# Fitting a minibinder to Peptidase E

How does a small protein cover a surface where aromatic rings lie among acidic side chains? Rings favor close, oily company, while carboxylates are costly to bury without a polar partner. That is the problem posed by this site on Peptidase E from Fluviicola. All the structures and binding outcomes here come from prediction, not measurement.

The target, possibly one domain of the protein: MKKLIAVFAFFFVLFSVNAHEYYFAFGEVEYNASTKKLEITLEMSAHDVEFDMKRSGTNLDKHIEDQVKNQAFKKNLETYLAQGFKISNGDLALSLTLIGFDVSPNGMLYAYLESAPVKLDTKLTFCFNLLMESFPDQQNKITFIRNNEKQTAVFLPAKPTEVITL

The starting 90-residue binder: SRRFREPPFSRDPELQMMVYMNYFIRVYKKLDDPELKQELKQRFQELVQQGIDQLDDPEFYQQLKDLLKQFVPPDKAENDRDFIRYLFEQ

The two are predicted to dock like this:
């Protein structure tokens, strides 16, 4: 009991003393068997996305949270996301549609995307390198969900592409 | 399925903890007073330890946010929008 508490406290102190920001993005990708669509939720720091969009030449007059109803911005965001989040079904690159987005009170951008209906092949290939050019320490992660089963993949600047076997 | 504007925070507790660890680090770096830095660190660690079984509860993360707001200028803590923007100021 006391040894476990001491180990836990030591571990926690190490993370707290190492004042190094975490650079991350998350994706949840679910195959909906009824509609045959891939349904995607991307979760990223809105501030980091704004910084990266500006670096890459996208004009941002306002914060993302103030542009939720702006259809021209929605198209710009869709184009930006497509450059760094990609899915291939077998060898076929999928087109993803930005359904909607919002910024939560904790400062996270939530982006919702869908594919067209698709019959899944034997593998899915993901590229998830959003934010990596601006943040060399960026670590991106997806969770793929099919038939209530989960598979994960981690994406690093040195290896921004991963395969999930179906 | 539509998730637009439903959850105010991620369903992934790992993501939520990483977000608030980053916010802690940013507030910690903005403080100059060593005693305030130590107080923030101690209170943040205590709150996380107390909430280790509540990582799925939005109220836990609100408590972390409220704690962090006590260590920034009051005009930067009036609402979440101003607080988050302050954390990312250089």
């Amino acid at each position: 009991m006391k040894k476990l508490i001491a180990v836990f406290a030591f571990f926690f102190v190490l993370f707290s003393v190492n004042a190094h920001e975490y650079y991350f993005a998350f994706g949840e990708v679910e195959y909906n068997a009824s509609t045959k669509k891939l349904e995607i939720t991307l979760e990223m720091s809105a501030h980091d996305v704004e910084f990266d969009m500006k670096r890459s030449g996208t004009n941002l007059d306002k914060h993302i949270e103030d542009q939720v109803k702006n259809q021209a911005f929605k198209k710009n965001l869709e184009t930006y996301l497509a450059q760094g989040f990609k899915i291939s079904n077998g060898d076929l690159a999928l087109s993803l549609t930005l359904i909607g987005f919002d910024v939560s009170p904790n400062g996270m951008l939530y982006a919702y995307l869908e594919s067209a209906p698709v019959k899944l092949d034997t593998k899915l290939t993901f590229c998830f390198n959003l934010l990596m050019e601006s943040f060399p320490d960026q670590q991106n992660k997806i969770t793929f969900i099919r038939n209530n089963e989960k598979q994960t993949a981690v994406f690093l600047p040195a290896k921004p592409t991963e395969v999930i076997t179906l | 399925s539509r998730r637009f504007r439903e959850p105010p925070f991620s369903r992934d507790p790992e993501l939520q903890m990483m977000v608030y660890m980053n916010y802690f680090i940013r507030v910690y770096k903005k403080l100059d007073d060593p005693e305030l830095k130590q107080e923030l660190k101690q209170r943040f660690q205590e709150l996380v330890q107390q909430g280790i079984d509540q990582l799925d509860d939005p109220e836990f993360y609100q408590q972390l946010k409220d704690l962090l707001k006590q260590f920034v200028p009051p005009d930067k803590a009036e609402n979440d929008r101003d607080f988050i923007r302050y954390l990312f100021e250089q």

Each mutant carries edits to the binder and is compared with its parent, the best design so far.

## Mutant 1

Are Phe4Thr, Met18Trp and Ile25Trp a good idea or a bad one? Bad: predicted binding drops. In the parent, loop residue Phe4 rests on target Gly100. On helix 1, Met18 meets target Tyr22 and Phe24, and Ile25 covers target Ala19 through Glu21. Two tryptophans may crowd this face, but without a reliable pose we cannot single out an edit.

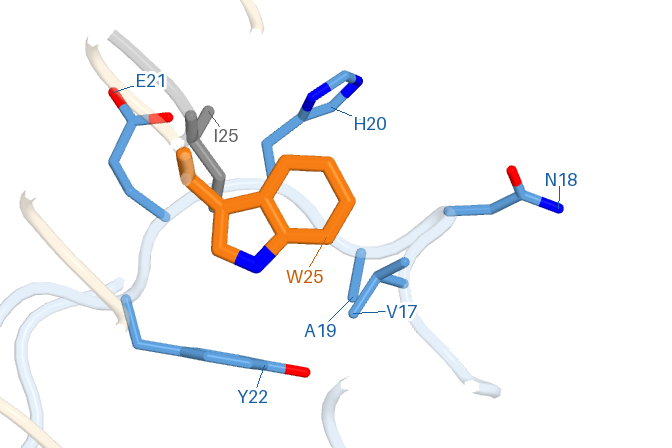
Ile25Trp near target Ala19, His20 and Glu21, with the old side chain gray, the new one orange and target residues blue. Here and below, any dashes link polar atoms that lie close in one sampled model; the text counts only contacts that most of the models share.

## Mutant 2

How does a mutant with Tyr20Gln, Arg26Ser and Ile84Phe compare with the parent? It is predicted to fall far short. Binder Tyr20 and Ile84 only graze the target loop around Asn106, while Arg26 lies against target Glu21. Serine gives up both reach and positive charge beside that acid, a possible cost, though the mutant's placement is uncertain.

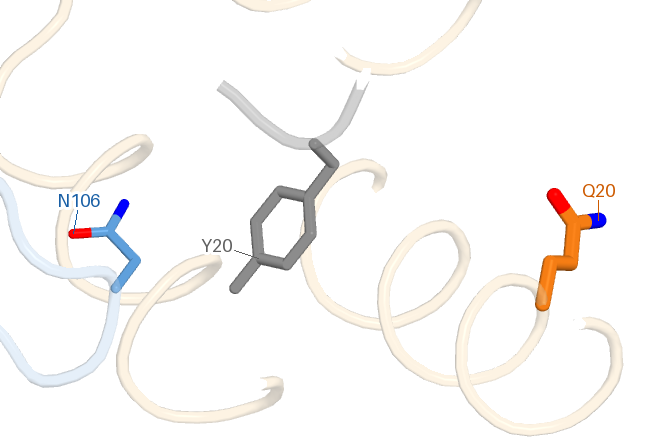
Tyr20Gln beside target Asn106, overlaid on the parent's pose.

## Mutant 3

What should we expect from Met18Leu alone? Much weaker predicted binding, with no dependable pose. Binder Met18 lies against target Tyr22 and Phe24. Leucine is also hydrophobic, but branched and shorter, so it may fit those rings less readily in this parent.

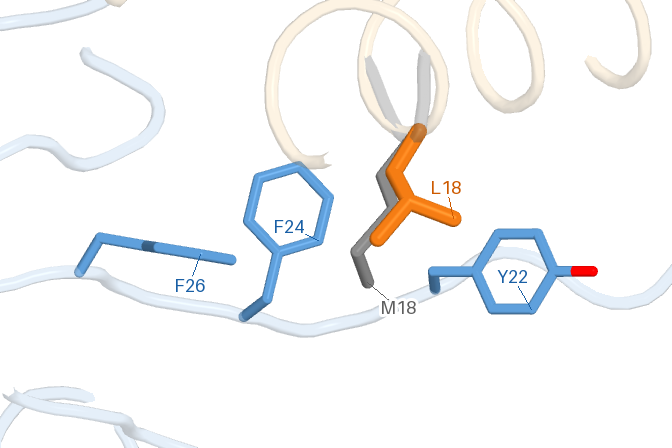
Met18Leu near target Tyr22, Phe24 and Phe26, overlaid on the parent's pose.

## Mutant 4

Is Asn22Ser a good idea? The model says no: binding drops. From helix 1, Asn22 touches target Glu21 and Tyr22 and hydrogen-bonds to the latter's backbone. Serine may be too short to make that bond, although no trustworthy pose shows us.

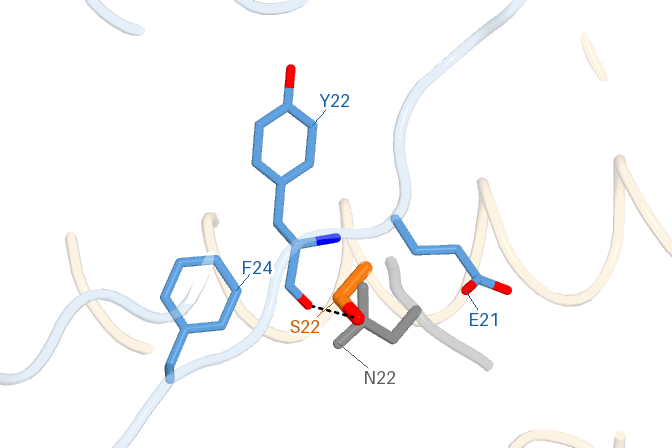
Asn22Ser beside target Glu21, Tyr22 and Phe24.

## Mutant 5

How do Phe4Leu, Pro8Gln and Gln45Glu measure up against the parent? Predicted affinity is lower, and the pose is uncertain. The edits remove a ring from target Gly100, loosen a loop that brushes target Tyr110, and charge a helix 2 residue lying against target Phe12. Any of these could contribute.

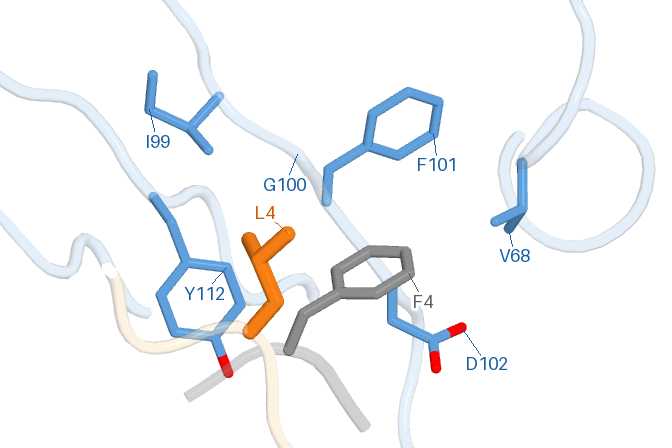
Phe4Leu near target Ile99, Gly100 and Tyr112.

## Mutant 6

What is the expected effect of Glu6Lys with Tyr23His? A large gain in predicted binding, making this the new parent. In the loop, Glu6 has no lasting contact, and Lys6 merely skims target Tyr112. On helix 1, His23 keeps tyrosine's hydrogen bond to the backbone of target Asn106.

Elsewhere, binder Val19 now meets target Asn106, and binder Arg26 forms a salt bridge with target Glu21. A smaller ring may let the helix settle closer, and lysine may suit the nearby acids, but the credit belongs to the pair.

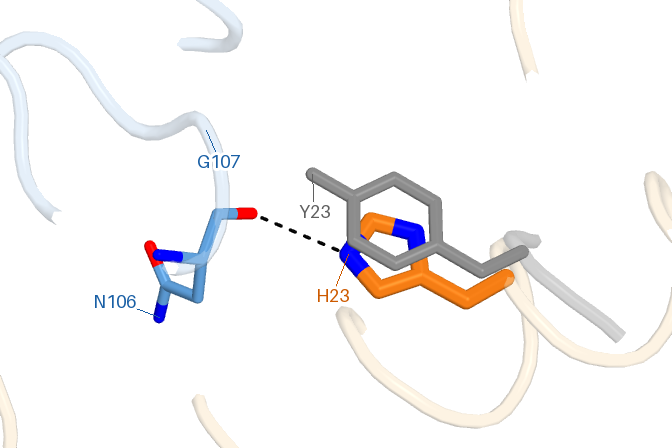
Tyr23His beside target Asn106 and Gly107.

## Mutant 7

Would Met18Leu, Tyr28Glu and Asp80Asn be a good move? A bad one: modelled binding drops sharply, leaving no reliable pose. Besides reshaping the contact with target Tyr22 and Phe24, the edits charge a position that grazes target Ser16 and neutralize a helix 4 residue resting on target Pro105. We cannot separate their effects.

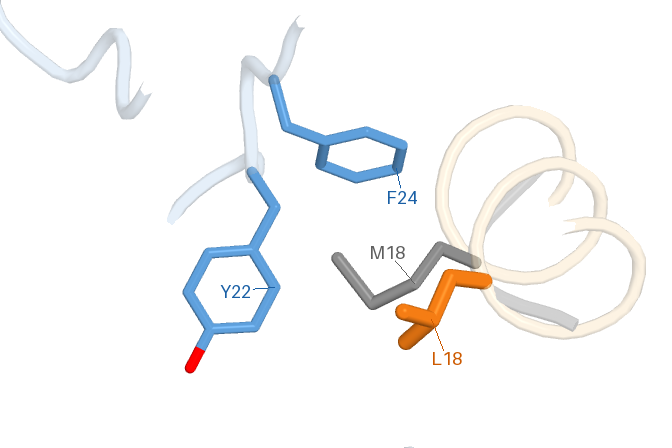
Met18Leu beside target Tyr22 and Phe24.

## Mutant 8

How does Leu15Arg compare with the parent? Its predicted affinity is far lower. Leu15, on helix 1, lies against target Phe24, Phe26 and Glu43. Arginine keeps Phe26 and forms a salt bridge with Glu43, but loses Phe24, and the binder shifts and picks up other contacts. Those gains apparently cannot replace a snug hydrophobic fit.

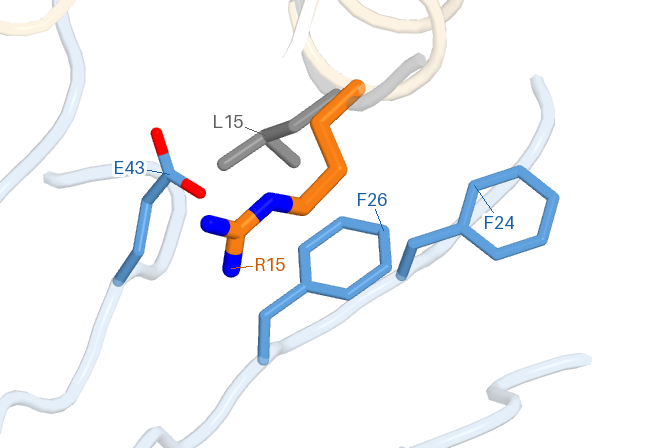
Leu15Arg among target Phe24, Phe26 and Glu43.

## Mutant 9

What should Pro7Gln and Asp80Asn do together? They are expected to weaken binding greatly. Binder Pro7 has no persistent target contact, while Asp80 sits against target Pro105. One edit frees the loop's backbone and the other removes a charge, but the pose is too uncertain to show which matters.

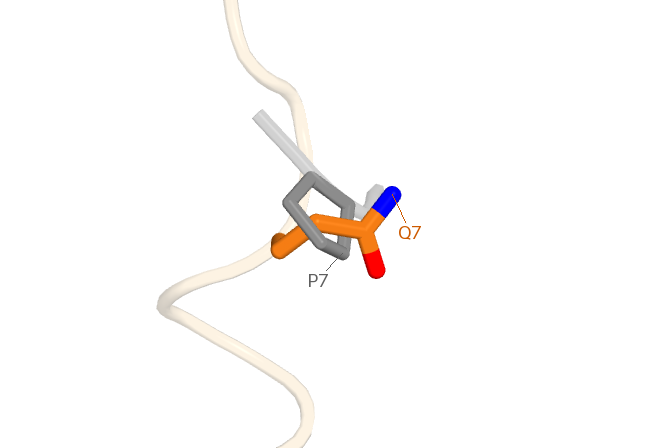
Pro7Gln, with no target residue close enough to draw.

## Mutant 10

Is Met18Leu alone a good idea in the present parent? No, predicted binding again falls steeply, with no credible pose. Binder Met18 still contacts target Tyr22 and Phe24, and the edits at 6 and 23 do not seem to make leucine acceptable there.

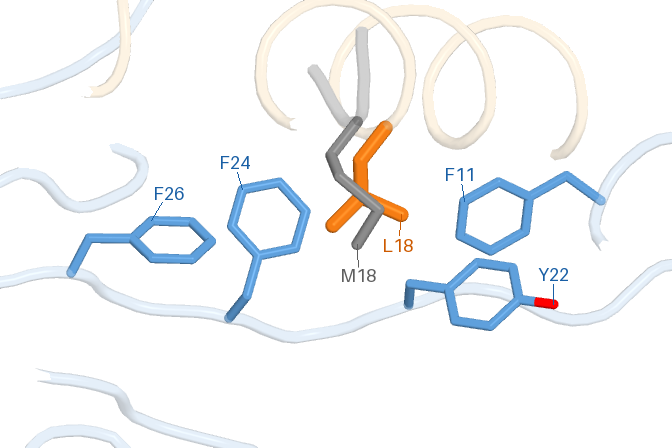
Met18Leu near target Tyr22, Phe24 and Phe26.

## Mutant 11

Where do Arg3Leu and His23Ala stand against the parent? Far behind in predicted affinity. Loop residue Arg3 has no steady contact in this parent, and leucine gains one with target Tyr112. Ala23, however, cannot make the hydrogen bond to target Asn106 that both tyrosine and histidine supply. That loss is a plausible cause, though removing arginine's charge may also count.

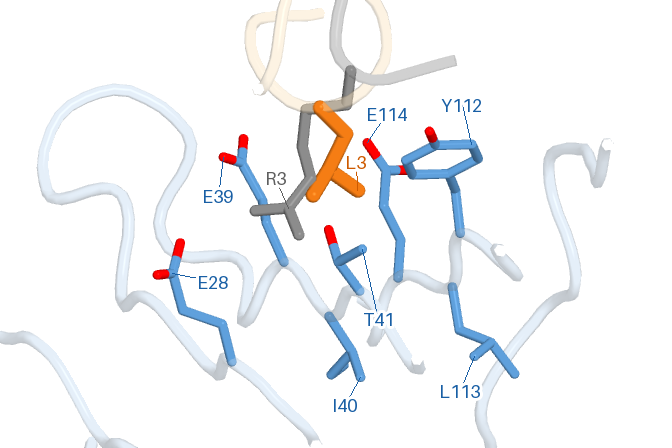
Arg3Leu near target Glu28, Glu39, Tyr112 and Glu114.

## Mutant 12

What do we expect from Pro7Gln by itself? Stronger predicted binding, and this mutant becomes the parent. Where proline makes no lasting contact, Gln7 just brushes target Tyr112. That hardly explains the gain, so perhaps a freer loop helps. Since mutant 9 differs only by Asp80Asn, its loss now points to that edit.

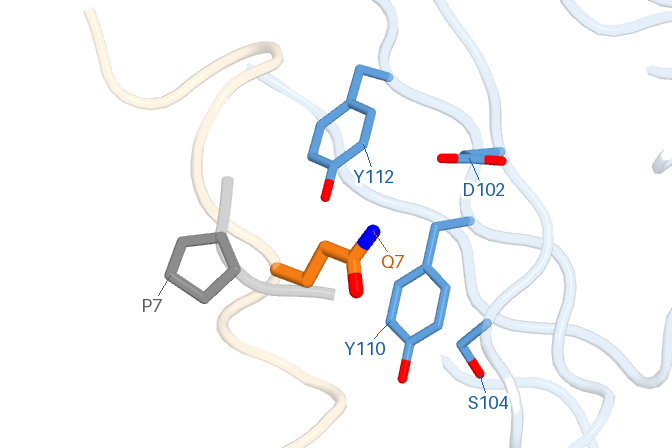
Pro7Gln near target Tyr110 and Tyr112, with the old binder overlaid on the new pose.

## Mutant 13

Are Phe24Trp, Arg85Lys and Phe88Trp good for binding? They are predicted to be very bad for it. The binder's Phe24 has no regular target contact. On helix 4, Arg85 touches target His63 and forms salt bridges with target Glu65 and Asp66, while Phe88 meets target His47. Lysine keeps the charge but lacks arginine's broad hydrogen-bonding tip, and the larger rings may not fit. No reliable pose distinguishes these possibilities.

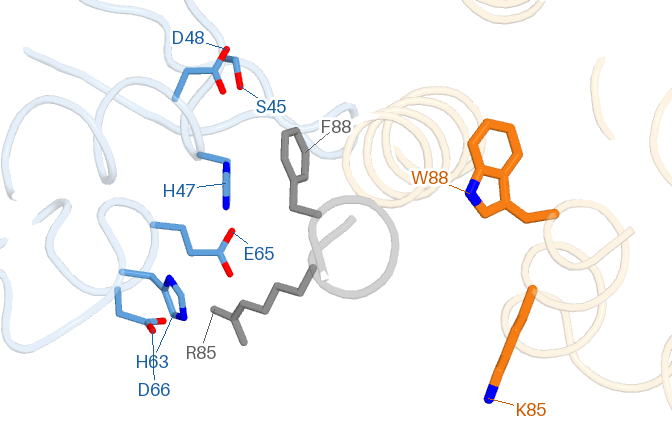
Phe88Trp and Arg85Lys near target His47, His63, Glu65 and Asp66, overlaid on the parent's pose.

## Mutant 14

How does the combination of Phe9Trp, Arg26Ala and Arg85Val compare? It falls far short in the prediction, with no settled pose. Tryptophan enlarges a loop residue lying on target Tyr110. The other edits remove the arginines paired with target Glu21, Glu65 and Asp66, which plausibly costs much, though neither is tested alone.

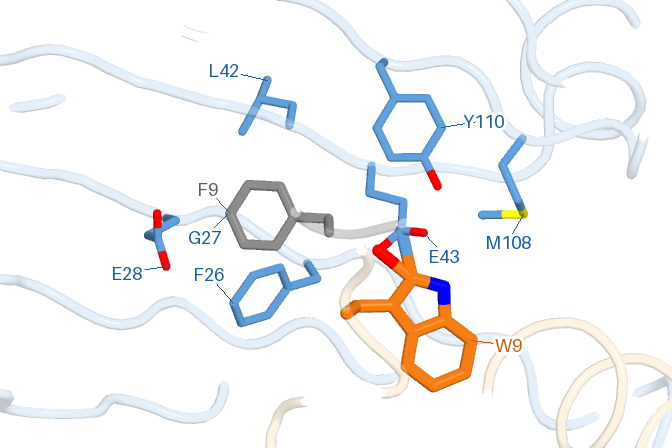
Phe9Trp near target Phe26, Met108 and Tyr110.

## Mutant 15

What is the likely effect of Leu15His? Predicted binding weakens greatly. Histidine retains target Phe26 but loses target Phe24 and Glu43. Despite new contacts farther away, binder Ser10 loses its backbone hydrogen bond to target Tyr110, and binder Glu14 its salt bridge with target Lys141. Like arginine, this polar side chain seems poorly suited to spanning both rings.

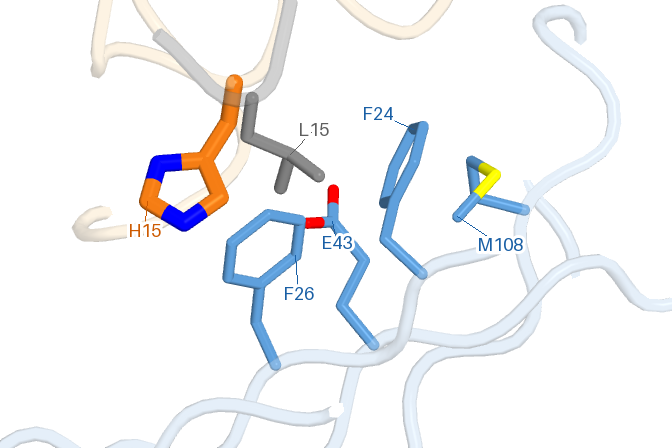
Leu15His among target Phe24, Phe26 and Glu43.

## Mutant 16

Are Leu15Val, Lys29Glu and Arg81Met worth making? Not by the prediction: binding drops sharply and the pose is uncertain. Valine shortens the side chain reaching toward target Phe24 and Phe26. Glu29 replaces the positive partner of target Glu21 with a like charge, and Met81 cannot form salt bridges with target Glu65 and Asp66. All three are plausible costs.

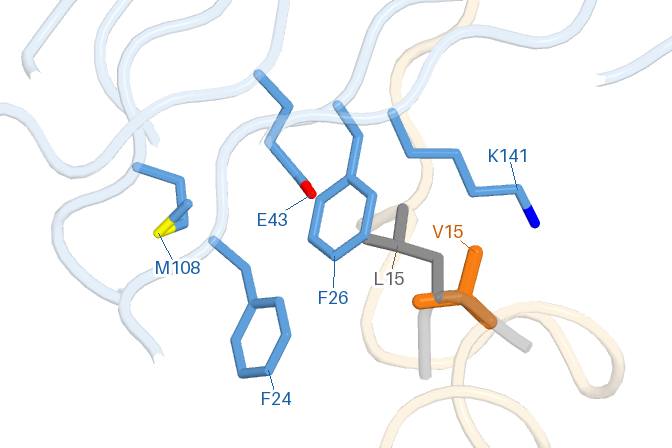
Leu15Val near target Phe24, Phe26 and Glu43.

## Mutant 17

How do Met18Leu, Phe71Tyr and Ile84Val fare against the parent? They outperform it in predicted affinity, and all three are carried forward. Leu18 keeps methionine's contacts with target Tyr22, Phe24 and Phe26. On helix 3, neither ring at 71 steadily touches the target. On helix 4, Val84 keeps target Asn106 but releases target Gly107. Binder His23 now also presses against Asn106, while binder Gln16 loses its hydrogen bond to it.

Why is leucine acceptable now? The companion edits or the inherited Gln7 may adjust how the binder sits, but the contacts do not settle this.

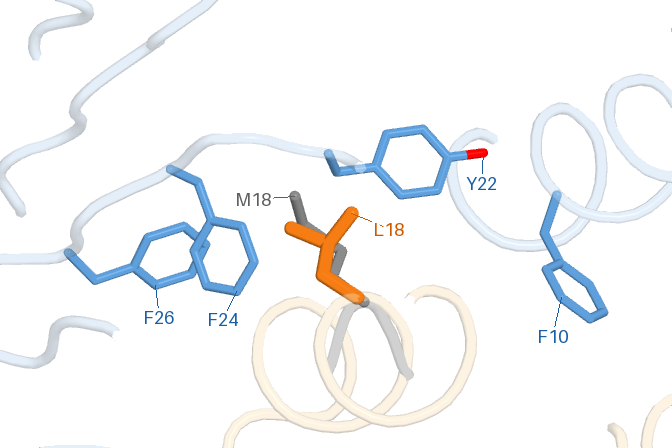
Met18Leu among target Tyr22, Phe24 and Phe26.

## Mutant 18

What should we expect of Phe9Tyr, Glu14Gln and Gln16Asn? Much weaker predicted binding, with no dependable pose. Binder Phe9 covers target Asp102 through Pro105 and Tyr110, where a hydroxyl may be awkward. Glu14 touches target Phe26 and pairs with target Lys141, a salt bridge glutamine cannot make. Asparagine shortens a side chain that only grazes target Asn106. The blame remains shared.

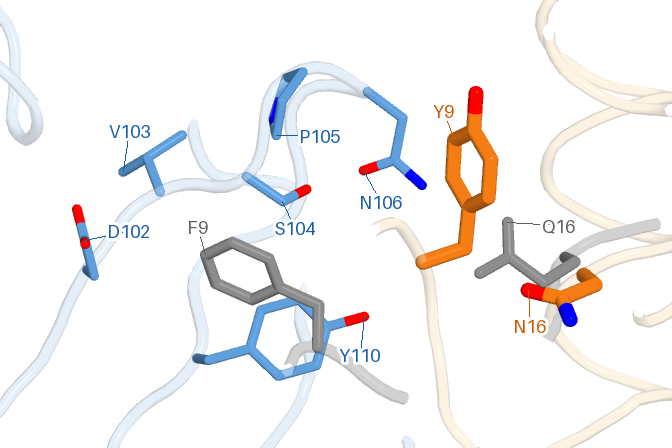
Phe9Tyr and Gln16Asn near target Pro105, Asn106 and Tyr110, overlaid on the parent's pose.

## What does this target want?

The best design is mutant 17, carrying Glu6Lys, Pro7Gln, Met18Leu, Tyr23His, Phe71Tyr and Ile84Val. It is predicted to bind far better than the starting design, with a confidently modelled interface.

Its sequence: SRRFRKQPFSRDPELQMLVYMNHFIRVYKKLDDPELKQELKQRFQELVQQGIDQLDDPEFYQQLKDLLKQYVPPDKAENDRDFVRYLFEQ

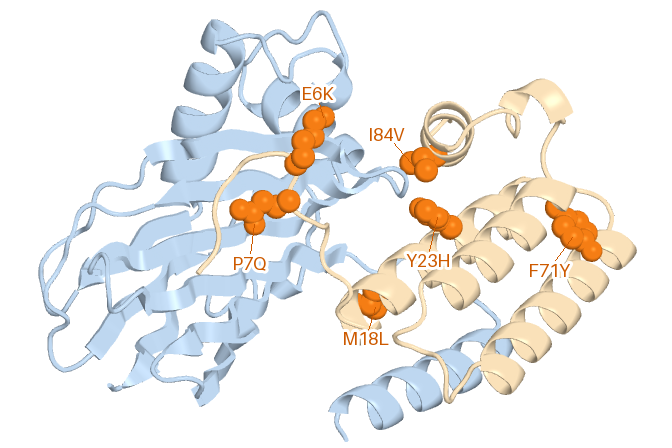
The final complex, with the target pale blue, the binder pale orange and side chains that differ from the start as orange spheres.

The predictions favor a hydrophobic center on binder helix 1. Leu15 spans target Phe24 and Phe26, beside methionine or, in the right background, leucine at 18. Binder Phe9 covers target Tyr110, and helix 2 lies along target Phe11, Leu14 and Phe15. Binder positions 22 and 23 favor side chains that hydrogen-bond to the target backbone: asparagine to Tyr22 and histidine to Asn106.

Around that center, they favor complementary charges, though the evidence comes from combined edits. Binder Arg26 and Lys29 face target Glu21, binder Arg81 and Arg85 meet the acids around target Glu65, and binder Glu14 pairs with target Lys141.

They argue against polar residues at binder position 15, shortening 22 or 23, and neutralizing Asp80, and more tentatively against adding tryptophans or removing salt bridges. Even a conservative edit such as Met18Leu needs judging in the design that will carry it.